# Side-chain replacements in a nanobody against FliW

The target was the flagellar assembly factor FliW from Eubacteriales. The site on it combined β-strands, rich in aromatic and aliphatic side chains, with neighbouring loops and a helical residue.

Target sequence: MDQPVKILFKNGLPGFETLRYFSISRAFAETEFYYLQSNEETEICFLCINPFHYTKHYEFVVPQPIQEELGIQRLEDVAVFNIVTINGQLDQATVNLQAPLVINVPLRKGMQVVLNDPALNIKESLKSLLQGTVGK

Starting nanobody (VHH) sequence: QLQLVESGGGLVQPGGSLRLSCEASGSTISGYNLAWYRQAPGKQRELVAWIDKKGDYIYADSVKGRFTISRDNAKNTVYLQMNSLRPEDTAIYYCAALKEYGTYARLHWGKGTPVTVSS

A model of the two together, with the target as the first chain:
């Protein structure tokens, strides 16, 4: 098993604000799905995607205070993931585009950033997002 | 806490068969999606087979037609029947169970059972 990347989320994640250390690992070898799994309560896990492999239409600005808190100096140091909600079936899964996880990879610091863009869906269809990447 | 223990791995010749079992304890598997993953030396862990709580299946292309996942909720066990085994099926096989709670999930892994396919 490849070594998972360990990330500090000092403010935790939704519903788990006291869990601060997470490991990220690829969930499926042929995809950009990831498990973000707590190091403190190891059964707690978030399924995430890297949206930029699946769509070119997702973009946002990281607010300056958050850039400073994460120590972001270069764009290439930033990774973005979005939490996937599975509602019993993968074809009904949704992605929260309003609240990306932003990670400074070299510093291993991450934060969920809540955006105030009304054009972004909290429950974007995963199927629609993947079709945009595939083109058909 | 749900705990998963795999068994049934071992050394087998190409073309042979093995049946992996994963017995759960601490909770029932009936509310869980269940899967088998494998990791070969030097490779990332990959999904082999998935069976959701409704009984629908997903298989990796590399095992389709040769492997069958099944679940027996009464025995709290998930199985992987592996037929027509090939050397490239050599890996540590992990059982996994996932239950969704909206924006998060509980994901449990077994410790793995090694499978070696070699002449």
């Amino acid at each position: 098993m490849d070594q998972p990347v360990k990330i500090l989320f000092k403010n935790g994640l939704p519903g788990f604000e006291t869990l601060r250390y997470f490991s990220i690992s690829r969930a499926f070898a042929e995809t950009e799905f990831y498990y973000l799994q707590s190091n403190e309560e190891t059964e707690i896990c978030f399924l995430c995607i890297n949206p930029f492999h699946y769509t070119k239409h997702y973009e946002f600005v990281v607010p300056q205070p958050i850039q400073e808190e994460l120590g972001i100096q270069r764009l290439e140091d930033v990774a973005v993931f979005n939490i996937v909600t599975i509602n019993g079936q993968l074809d009904q899964a949704t992605v929260n585009l309003q609240a990306p996880l932003v990670i400074n990879v070299p510093l291993r610091k991450g934060m969920q950033v809540v955006l105030n863009d009304p054009a972004l869906n909290i429950k974007e269809s995963l199927k629609s997002l993947l079709q945009g990447t595939v083109g058909k | 806490q749900l705990q998963l223990v795999e068994s049934g791995g071992g050394l087998v010749q190409p073309g042979g068969s093995l049946r992996l079992s994963c017995e759960a304890s601490g909770s029932t598997i009936s509310g869980y999606n269940l899967a088998w993953y494998r990791q070969a030396p030097g490779k990332q862990r990959e999904l082999v087979a998935w069976i959701d709580k409704k009984g629908d299946y997903i298989y990796a292309d590399s095992v389709k037609g040769r492997f069958t996942i099944s679940r027996d909720n009464a025995k709290n066990t998930v199985y992987l029947q592996m037929n027509s085994l090939r050397p490239e099926d050599t890996a540590i096989y992990y059982c996994a169970a996932l239950k969704e709670y909206g924006t998060y999930a509980r994901l449990h892994w077994g410790k793995g059972t090694p499978v070696t396919v070699s002449s």

Residues were numbered sequentially along each chain, not by an antibody convention. All structures and binding effects were computed rather than measured, and should be read as predictions. Each round made one or two replacements in the template, the best design so far, and compared the variant with it.

## Round 1: T103N/L107E

In the binder's CDR3, Thr103 grazed target Phe46 and Ile83 to Thr85. Binder Leu107 lay against target Tyr35 and Cys45, its backbone hydrogen-bonded to Gln37 and Glu43. The prediction was that, should T103N/L107E be adopted, the target would be held more weakly.

No reliable pose emerged, and the template was kept. A carboxylate in leucine's nonpolar setting may have been costly, although the two effects could not be separated.

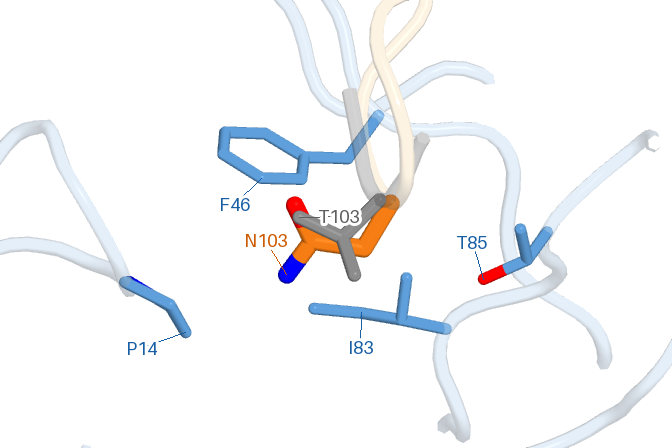
T103N laid onto the earlier pose, with the old side chain gray, the new one orange, and target Pro14, Phe46, Ile83 and Thr85 blue. Throughout, dashed lines are the polar contacts of just the one model drawn; the text goes by what most predictions agree on, which may be fewer bonds.

## Round 2: K53L

Lys53 in CDR2 made only glancing contact with target Gly88. The K53L variant was assessed, and the computed verdict was beneficial.

Leu53 settled against Gly88, while binder Trp50, Ile58 and Glu100 gained packing with target Ile86, Leu90 and Thr85, respectively. Glycine leaves its backbone exposed, and leucine probably covered that surface better than a flexible, charged lysine. This variant became the template.

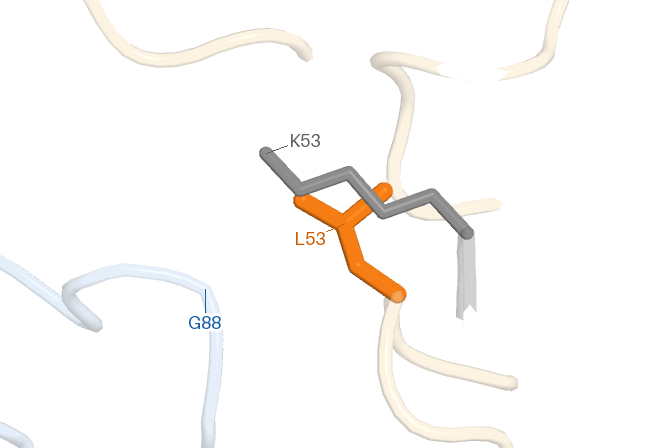
K53L beside target Gly88.

## Round 3: G102L

Gly102 in CDR3 lightly touched target Thr85. Once G102L was introduced, the binder was predicted to bind more loosely.

The complex could not be modelled with confidence, and glycine was retained. The loop may have needed a backbone conformation that glycine adopts more easily than leucine.

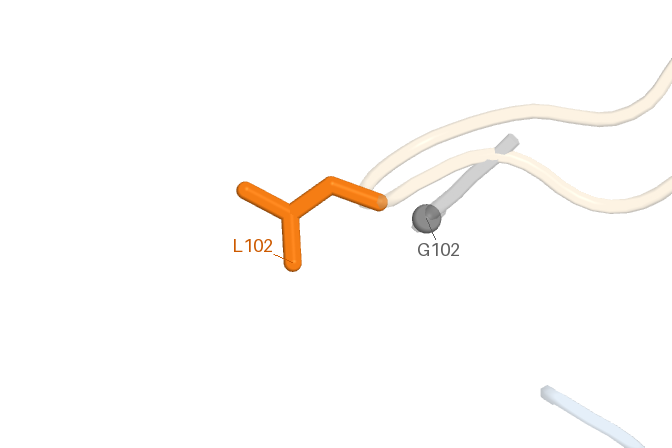
G102L, with no target residue near enough to be drawn.

## Round 4: L98A/G102T

Binder Leu98 rested on target Tyr35, and binder Gly102 bordered target Thr85. Were L98A/G102T adopted, the target was expected to be held far more weakly.

No dependable pose was available to explain this. Alanine could have left the tyrosine ring uncovered, and β-branched threonine could have strained the loop. Neither was carried forward.

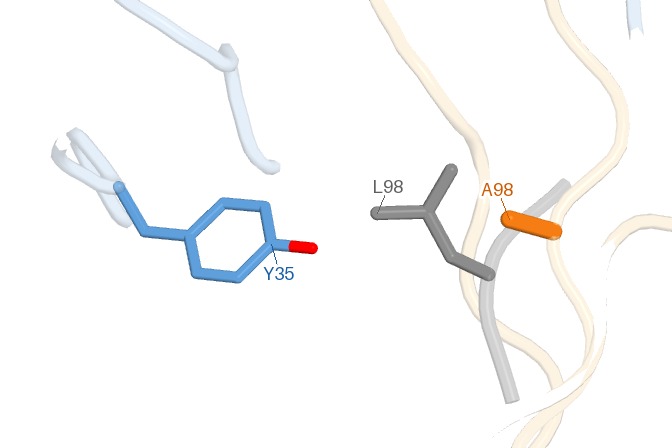
L98A beside target Tyr35.

## Round 5: W50V/E100N

Trp50 in CDR2 contacted target Phe28 and Ile86. Glu100 in CDR3 lay along target Thr85 and Ile86 and hydrogen-bonded to the backbone of Ile86 and Asn87. On evaluation, the predicted verdict for W50V/E100N was detrimental.

Val50 made no persistent contact, and Asn100 still touched Ile86 but lacked the hydrogen bonds. Both side chains were probably too short to do their predecessors' work, and either loss could have mattered. The template stood.

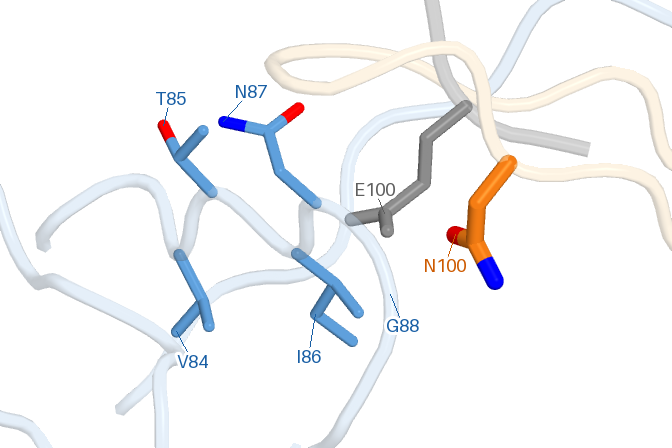
E100N beside target Val84 to Gly88.

## Round 6: A105V/R106F

Binder Ala105 paired backbone to backbone with target Cys45. Binder Arg106 lay against target Glu43 and Ile44, forming a salt bridge with the glutamate. With A105V/R106F in place, modelled binding was much looser.

The pose was uncertain, and the variant was dropped. Phenylalanine could not have supplied the salt bridge, which offered one explanation, but valine may also have contributed.

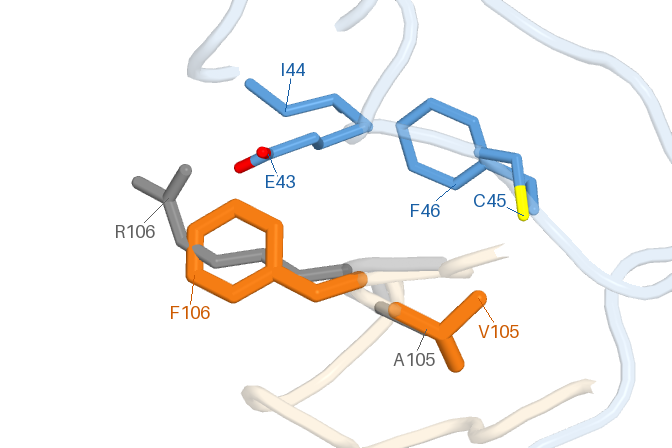
A105V/R106F beside target Glu43 to Phe46.

## Round 7: W50Y

The indole of binder Trp50 spanned target Phe28 and Ile86. Should W50Y be adopted, the calculation indicated, the target would be held more weakly.

No trustworthy pose resulted, and tryptophan stayed. Aromatic character alone seemed insufficient, perhaps because this nonpolar patch suited a broad double ring better than a phenol.

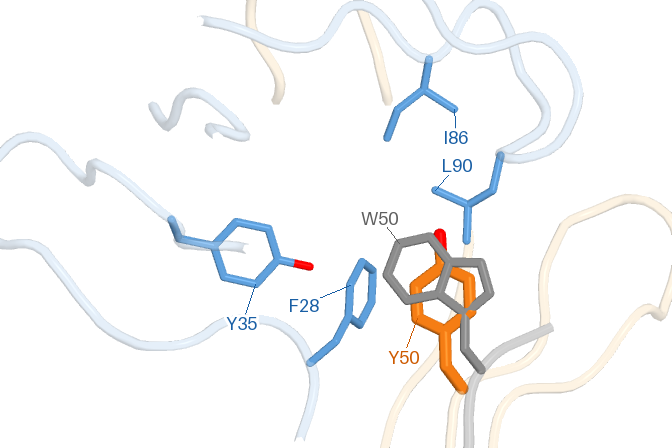
W50Y among target Phe28, Tyr35, Ile86 and Leu90.

## Round 8: T103N/A105F

Binder Thr103 skimmed target Phe46, Ile83 and Thr85, while binder Ala105 offered its backbone hydrogen bond to target Cys45. The T103N/A105F variant was scored, and its predicted effect was beneficial.

Asn103 remained peripheral. Phe105 kept the backbone bond and reached target Leu47 and Ile86, while packing on target Tyr35 passed from binder Leu107 to binder Tyr37. The new ring plausibly filled hydrophobic space, although the pair did not isolate its contribution. Both replacements entered the template.

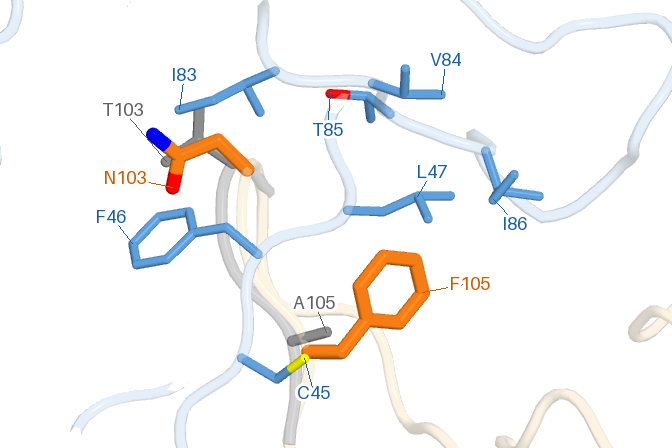
T103N/A105F among target Cys45 to Leu47 and Ile83 to Ile86.

## Round 9: F105V

Binder Phe105 touched target Leu47 and Ile86 and shared a backbone hydrogen bond with Cys45. Once F105V was made, the binder was expected to bind more loosely.

Val105 preserved the bond and leaned on Cys45, but reached neither Leu47 nor Ile86. This single replacement suggested that the ring's reach mattered, and phenylalanine was kept.

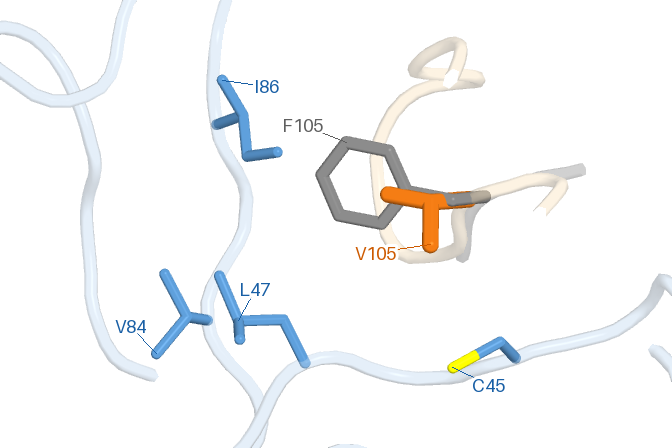
F105V among target Cys45, Leu47, Val84 and Ile86.

## Round 10: E100V

In this template, binder Glu100 lay against target Thr85 and Ile86 and hydrogen-bonded to the backbone of Ile86, Asn87 and Gly88. Were E100V adopted, the predicted hold on the target would be far weaker.

Val100 retained only the packing with Ile86. A carboxylate can accept hydrogen bonds from successive amides in a loop, and valine's inability to do so probably explained the decline. A new backbone bond between binder Gly102 and target Ile86 did not compensate, so glutamate remained.

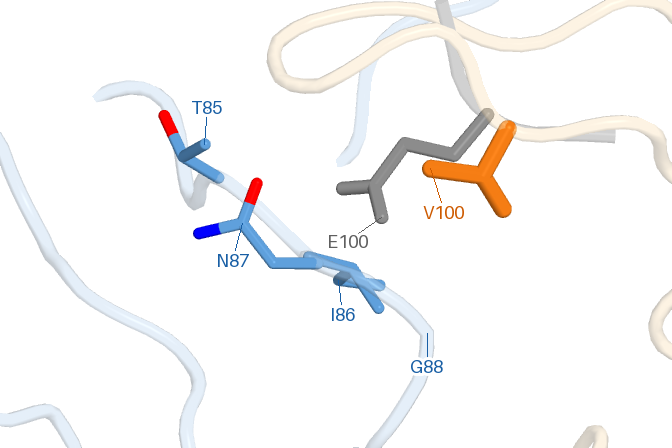
E100V beside target Thr85 to Gly88.

## Round 11: I58Y/E100Y

Ile58 in CDR2 rested on target Leu90, while binder Glu100 engaged the target loop from Thr85 to Gly88. The computed verdict on I58Y/E100Y was strongly detrimental.

The pose shifted, Tyr58 found no steady partner, and Tyr100 touched Ile86 without glutamate's hydrogen bonds. Binder Trp50 and Asp52 also lost interactions with Leu90. One or both rings apparently fitted poorly, and the template was unchanged.

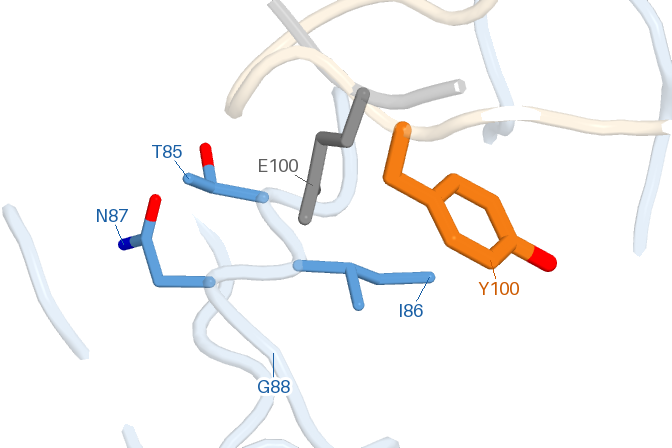
E100Y beside target Thr85 to Gly88.

## Round 12: D52N/I58L

Binder Asp52 contacted target Gln89 and Leu90 and hydrogen-bonded to the latter's backbone; binder Ile58 also met Leu90. Once D52N/I58L was introduced, the binder was predicted to bind much more loosely.

Asn52 merely brushed target Gly88 and Gln89, Leu58 had no lasting contact, and binder Trp50 and Lys54 lost packing nearby. Both replacements were conservative, which suggested that this region was sensitive to charge, shape or both. Neither was retained.

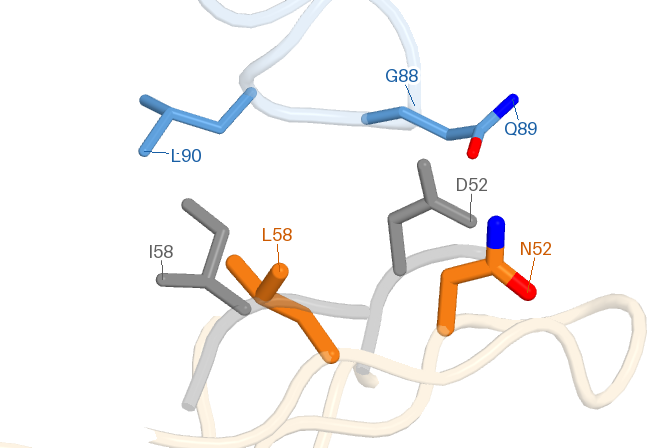
D52N/I58L beside target Gly88, Gln89 and Leu90.

## Round 13: K54V/Y104I

Binder Lys54 lay against target Gln89, and binder Tyr104 against target Phe16, Ile44 and Phe46. Should K54V/Y104I be adopted, the model indicated, the target would be held far more weakly.

Both new residues kept the same partners, so the contacts did not readily explain so large an effect. Elsewhere, binder Glu100 lost its bond to target Gly88, and binder Arg106 left target Ile44. The variant was set aside.

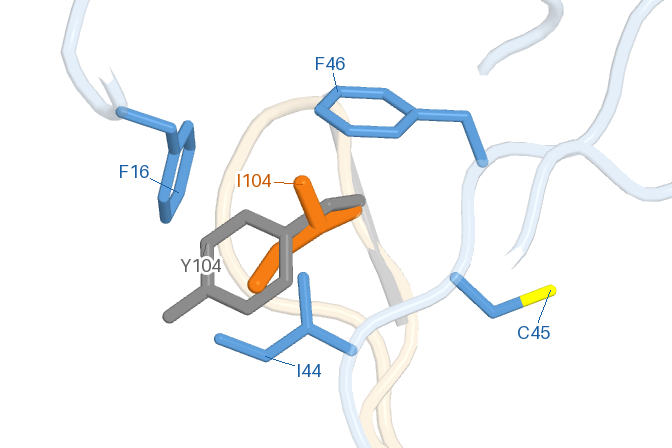
Y104I among target Phe16, Ile44, Cys45 and Phe46.

## Round 14: Y104M

Here binder Tyr104, on the patch of target Phe16, Ile44 and Phe46, was replaced alone. The Y104M variant was assessed, and the predicted verdict was detrimental.

Met104 touched the same residues, but binder Arg106 again lost its packing with Ile44. A rigid ring may have fitted the phenylalanines and supported the adjacent loop better than a flexible chain. Tyrosine was kept.

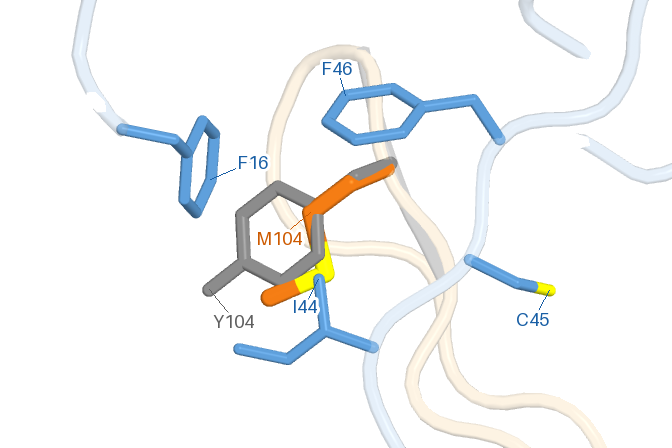
Y104M among target Phe16, Ile44, Cys45 and Phe46.

## Round 15: F105W/L107F

Binder Phe105 covered target Leu47 and Ile86, binder Leu107 rested on target Cys45, and both hydrogen-bonded through their backbones to the target. With F105W/L107F in place, binding was expected to be much looser.

No convincing pose was found, and the template stood. Enlarging side chains so near paired backbones may have caused crowding, although neither replacement could be singled out.

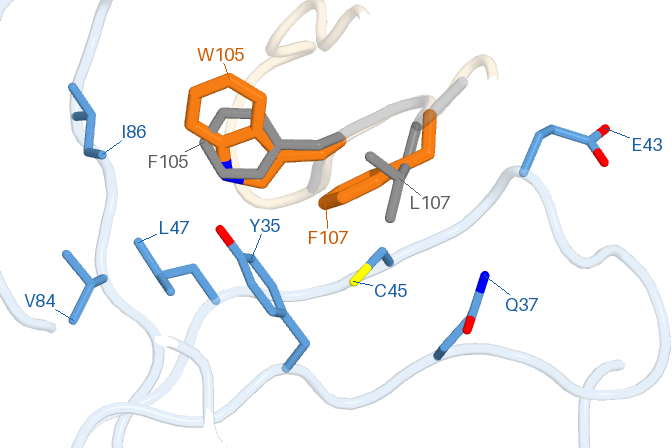
F105W/L107F among target residues including Tyr35, Glu43, Cys45, Leu47 and Ile86.

## Round 16: I58V/N103S

Binder Ile58 pressed against target Leu90, while binder Asn103 grazed target Phe46, Ile83 and Thr85. Were I58V/N103S adopted, the computed hold on the target would be far weaker.

The shorter Val58 scarcely reached Leu90, and Ser103 kept the same faint contacts as asparagine. These small differences left the size of the decline unexplained. The pair was not carried forward.

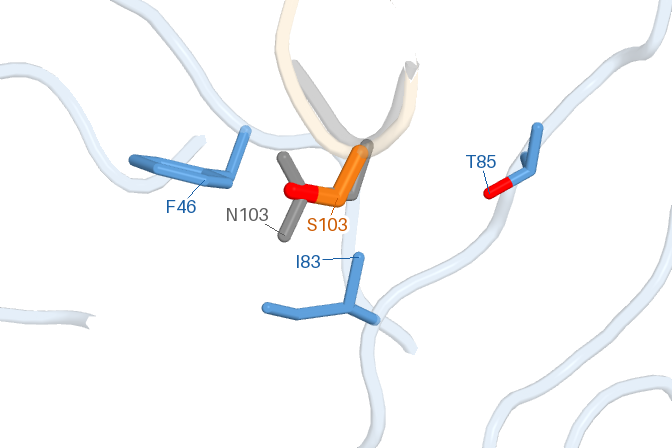
N103S beside target Phe46, Ile83 and Thr85.

## Round 17: D56G/I58V

Asp56 in CDR2 sat near target Asp91, and binder Ile58 contacted target Leu90. The D56G/I58V variant was scored, and the modelled verdict was beneficial.

Gly56 and Val58 both lightly touched Leu90, and binder Gln44 gained a hydrogen bond to the backbone of target Asp2. Relief of repulsion between the aspartates was a plausible cause. Because I58V had also appeared in round 16, its partner seemed to matter, but none of these replacements was tested alone. This variant became the template.

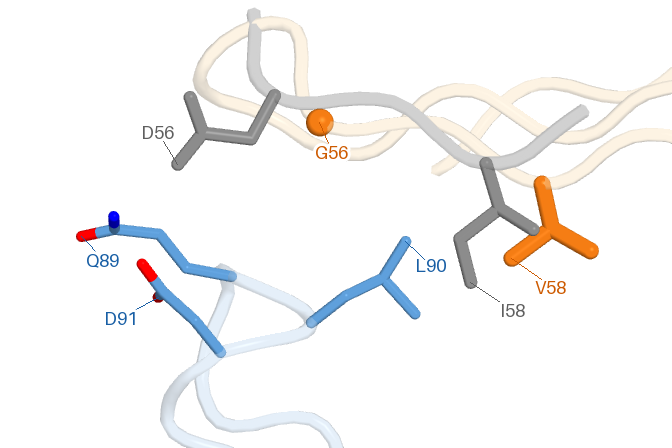
D56G/I58V beside target Gln89, Leu90 and Asp91.

## Round 18: G55Q/L98I

Binder Gly55 had no consistent target contact, whereas binder Leu98 lay on target Tyr35. Once G55Q/L98I was made, the binder was predicted to bind much more loosely.

Neither new residue engaged the target steadily, and binder Glu100 lost its packing with target Thr85 and its bond to Ile86. Isoleucine's different branching may have disturbed CDR3, or the loss of glycine may have strained CDR2. The template was retained.

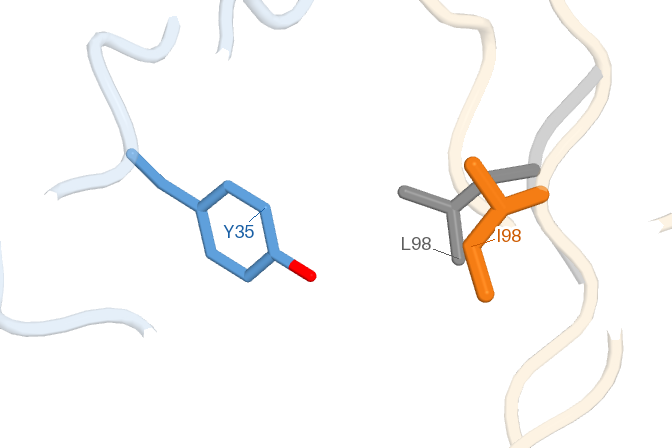
L98I beside target Tyr35.

## The final design

The best design was the template from round 17, carrying K53L/D56G/I58V/T103N/A105F. It ranked far above the start in predicted binding, with an interface modelled at moderate confidence.

Final sequence: QLQLVESGGGLVQPGGSLRLSCEASGSTISGYNLAWYRQAPGKQRELVAWIDLKGGYVYADSVKGRFTISRDNAKNTVYLQMNSLRPEDTAIYYCAALKEYGNYFRLHWGKGTPVTVSS

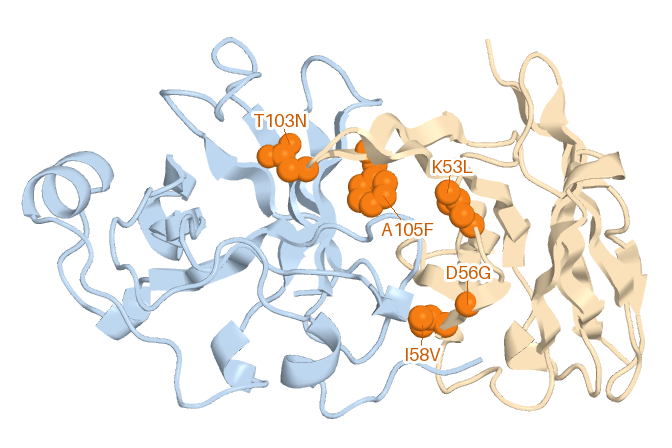
The final complex, with the target pale blue, the binder pale orange and side chains differing from the start as orange spheres.

## What FliW wanted from a binder

In CDR3, the predictions favored backbone pairing with target Glu43 and Cys45, surrounded by well-fitted hydrophobic groups: binder Leu98 on target Tyr35, Tyr104 on target Phe16, Ile44 and Phe46, Phe105 on target Leu47 and Ile86, and Leu107 on target Cys45. Binder Glu100 supplied a carboxylate to the backbone of target Ile86 to Gly88, and binder Arg106 a positive charge to target Glu43.

In CDR2, they favored the broad Trp50 against target Phe28 and Leu90, Asp52 bonded to the backbone of that leucine, and nonpolar Leu53 over target Gly88. The best design also had no acidic side chain at binder position 56, near target Asp91.

The predictions disfavored removing the binder's carboxylate at 100, shrinking or removing its rings at 50, 104 and 105, replacing Gly102 with larger residues, and enlarging 105 and 107 together. Added hydrophobicity appeared useful only where its shape fitted and the backbone hydrogen bonds survived.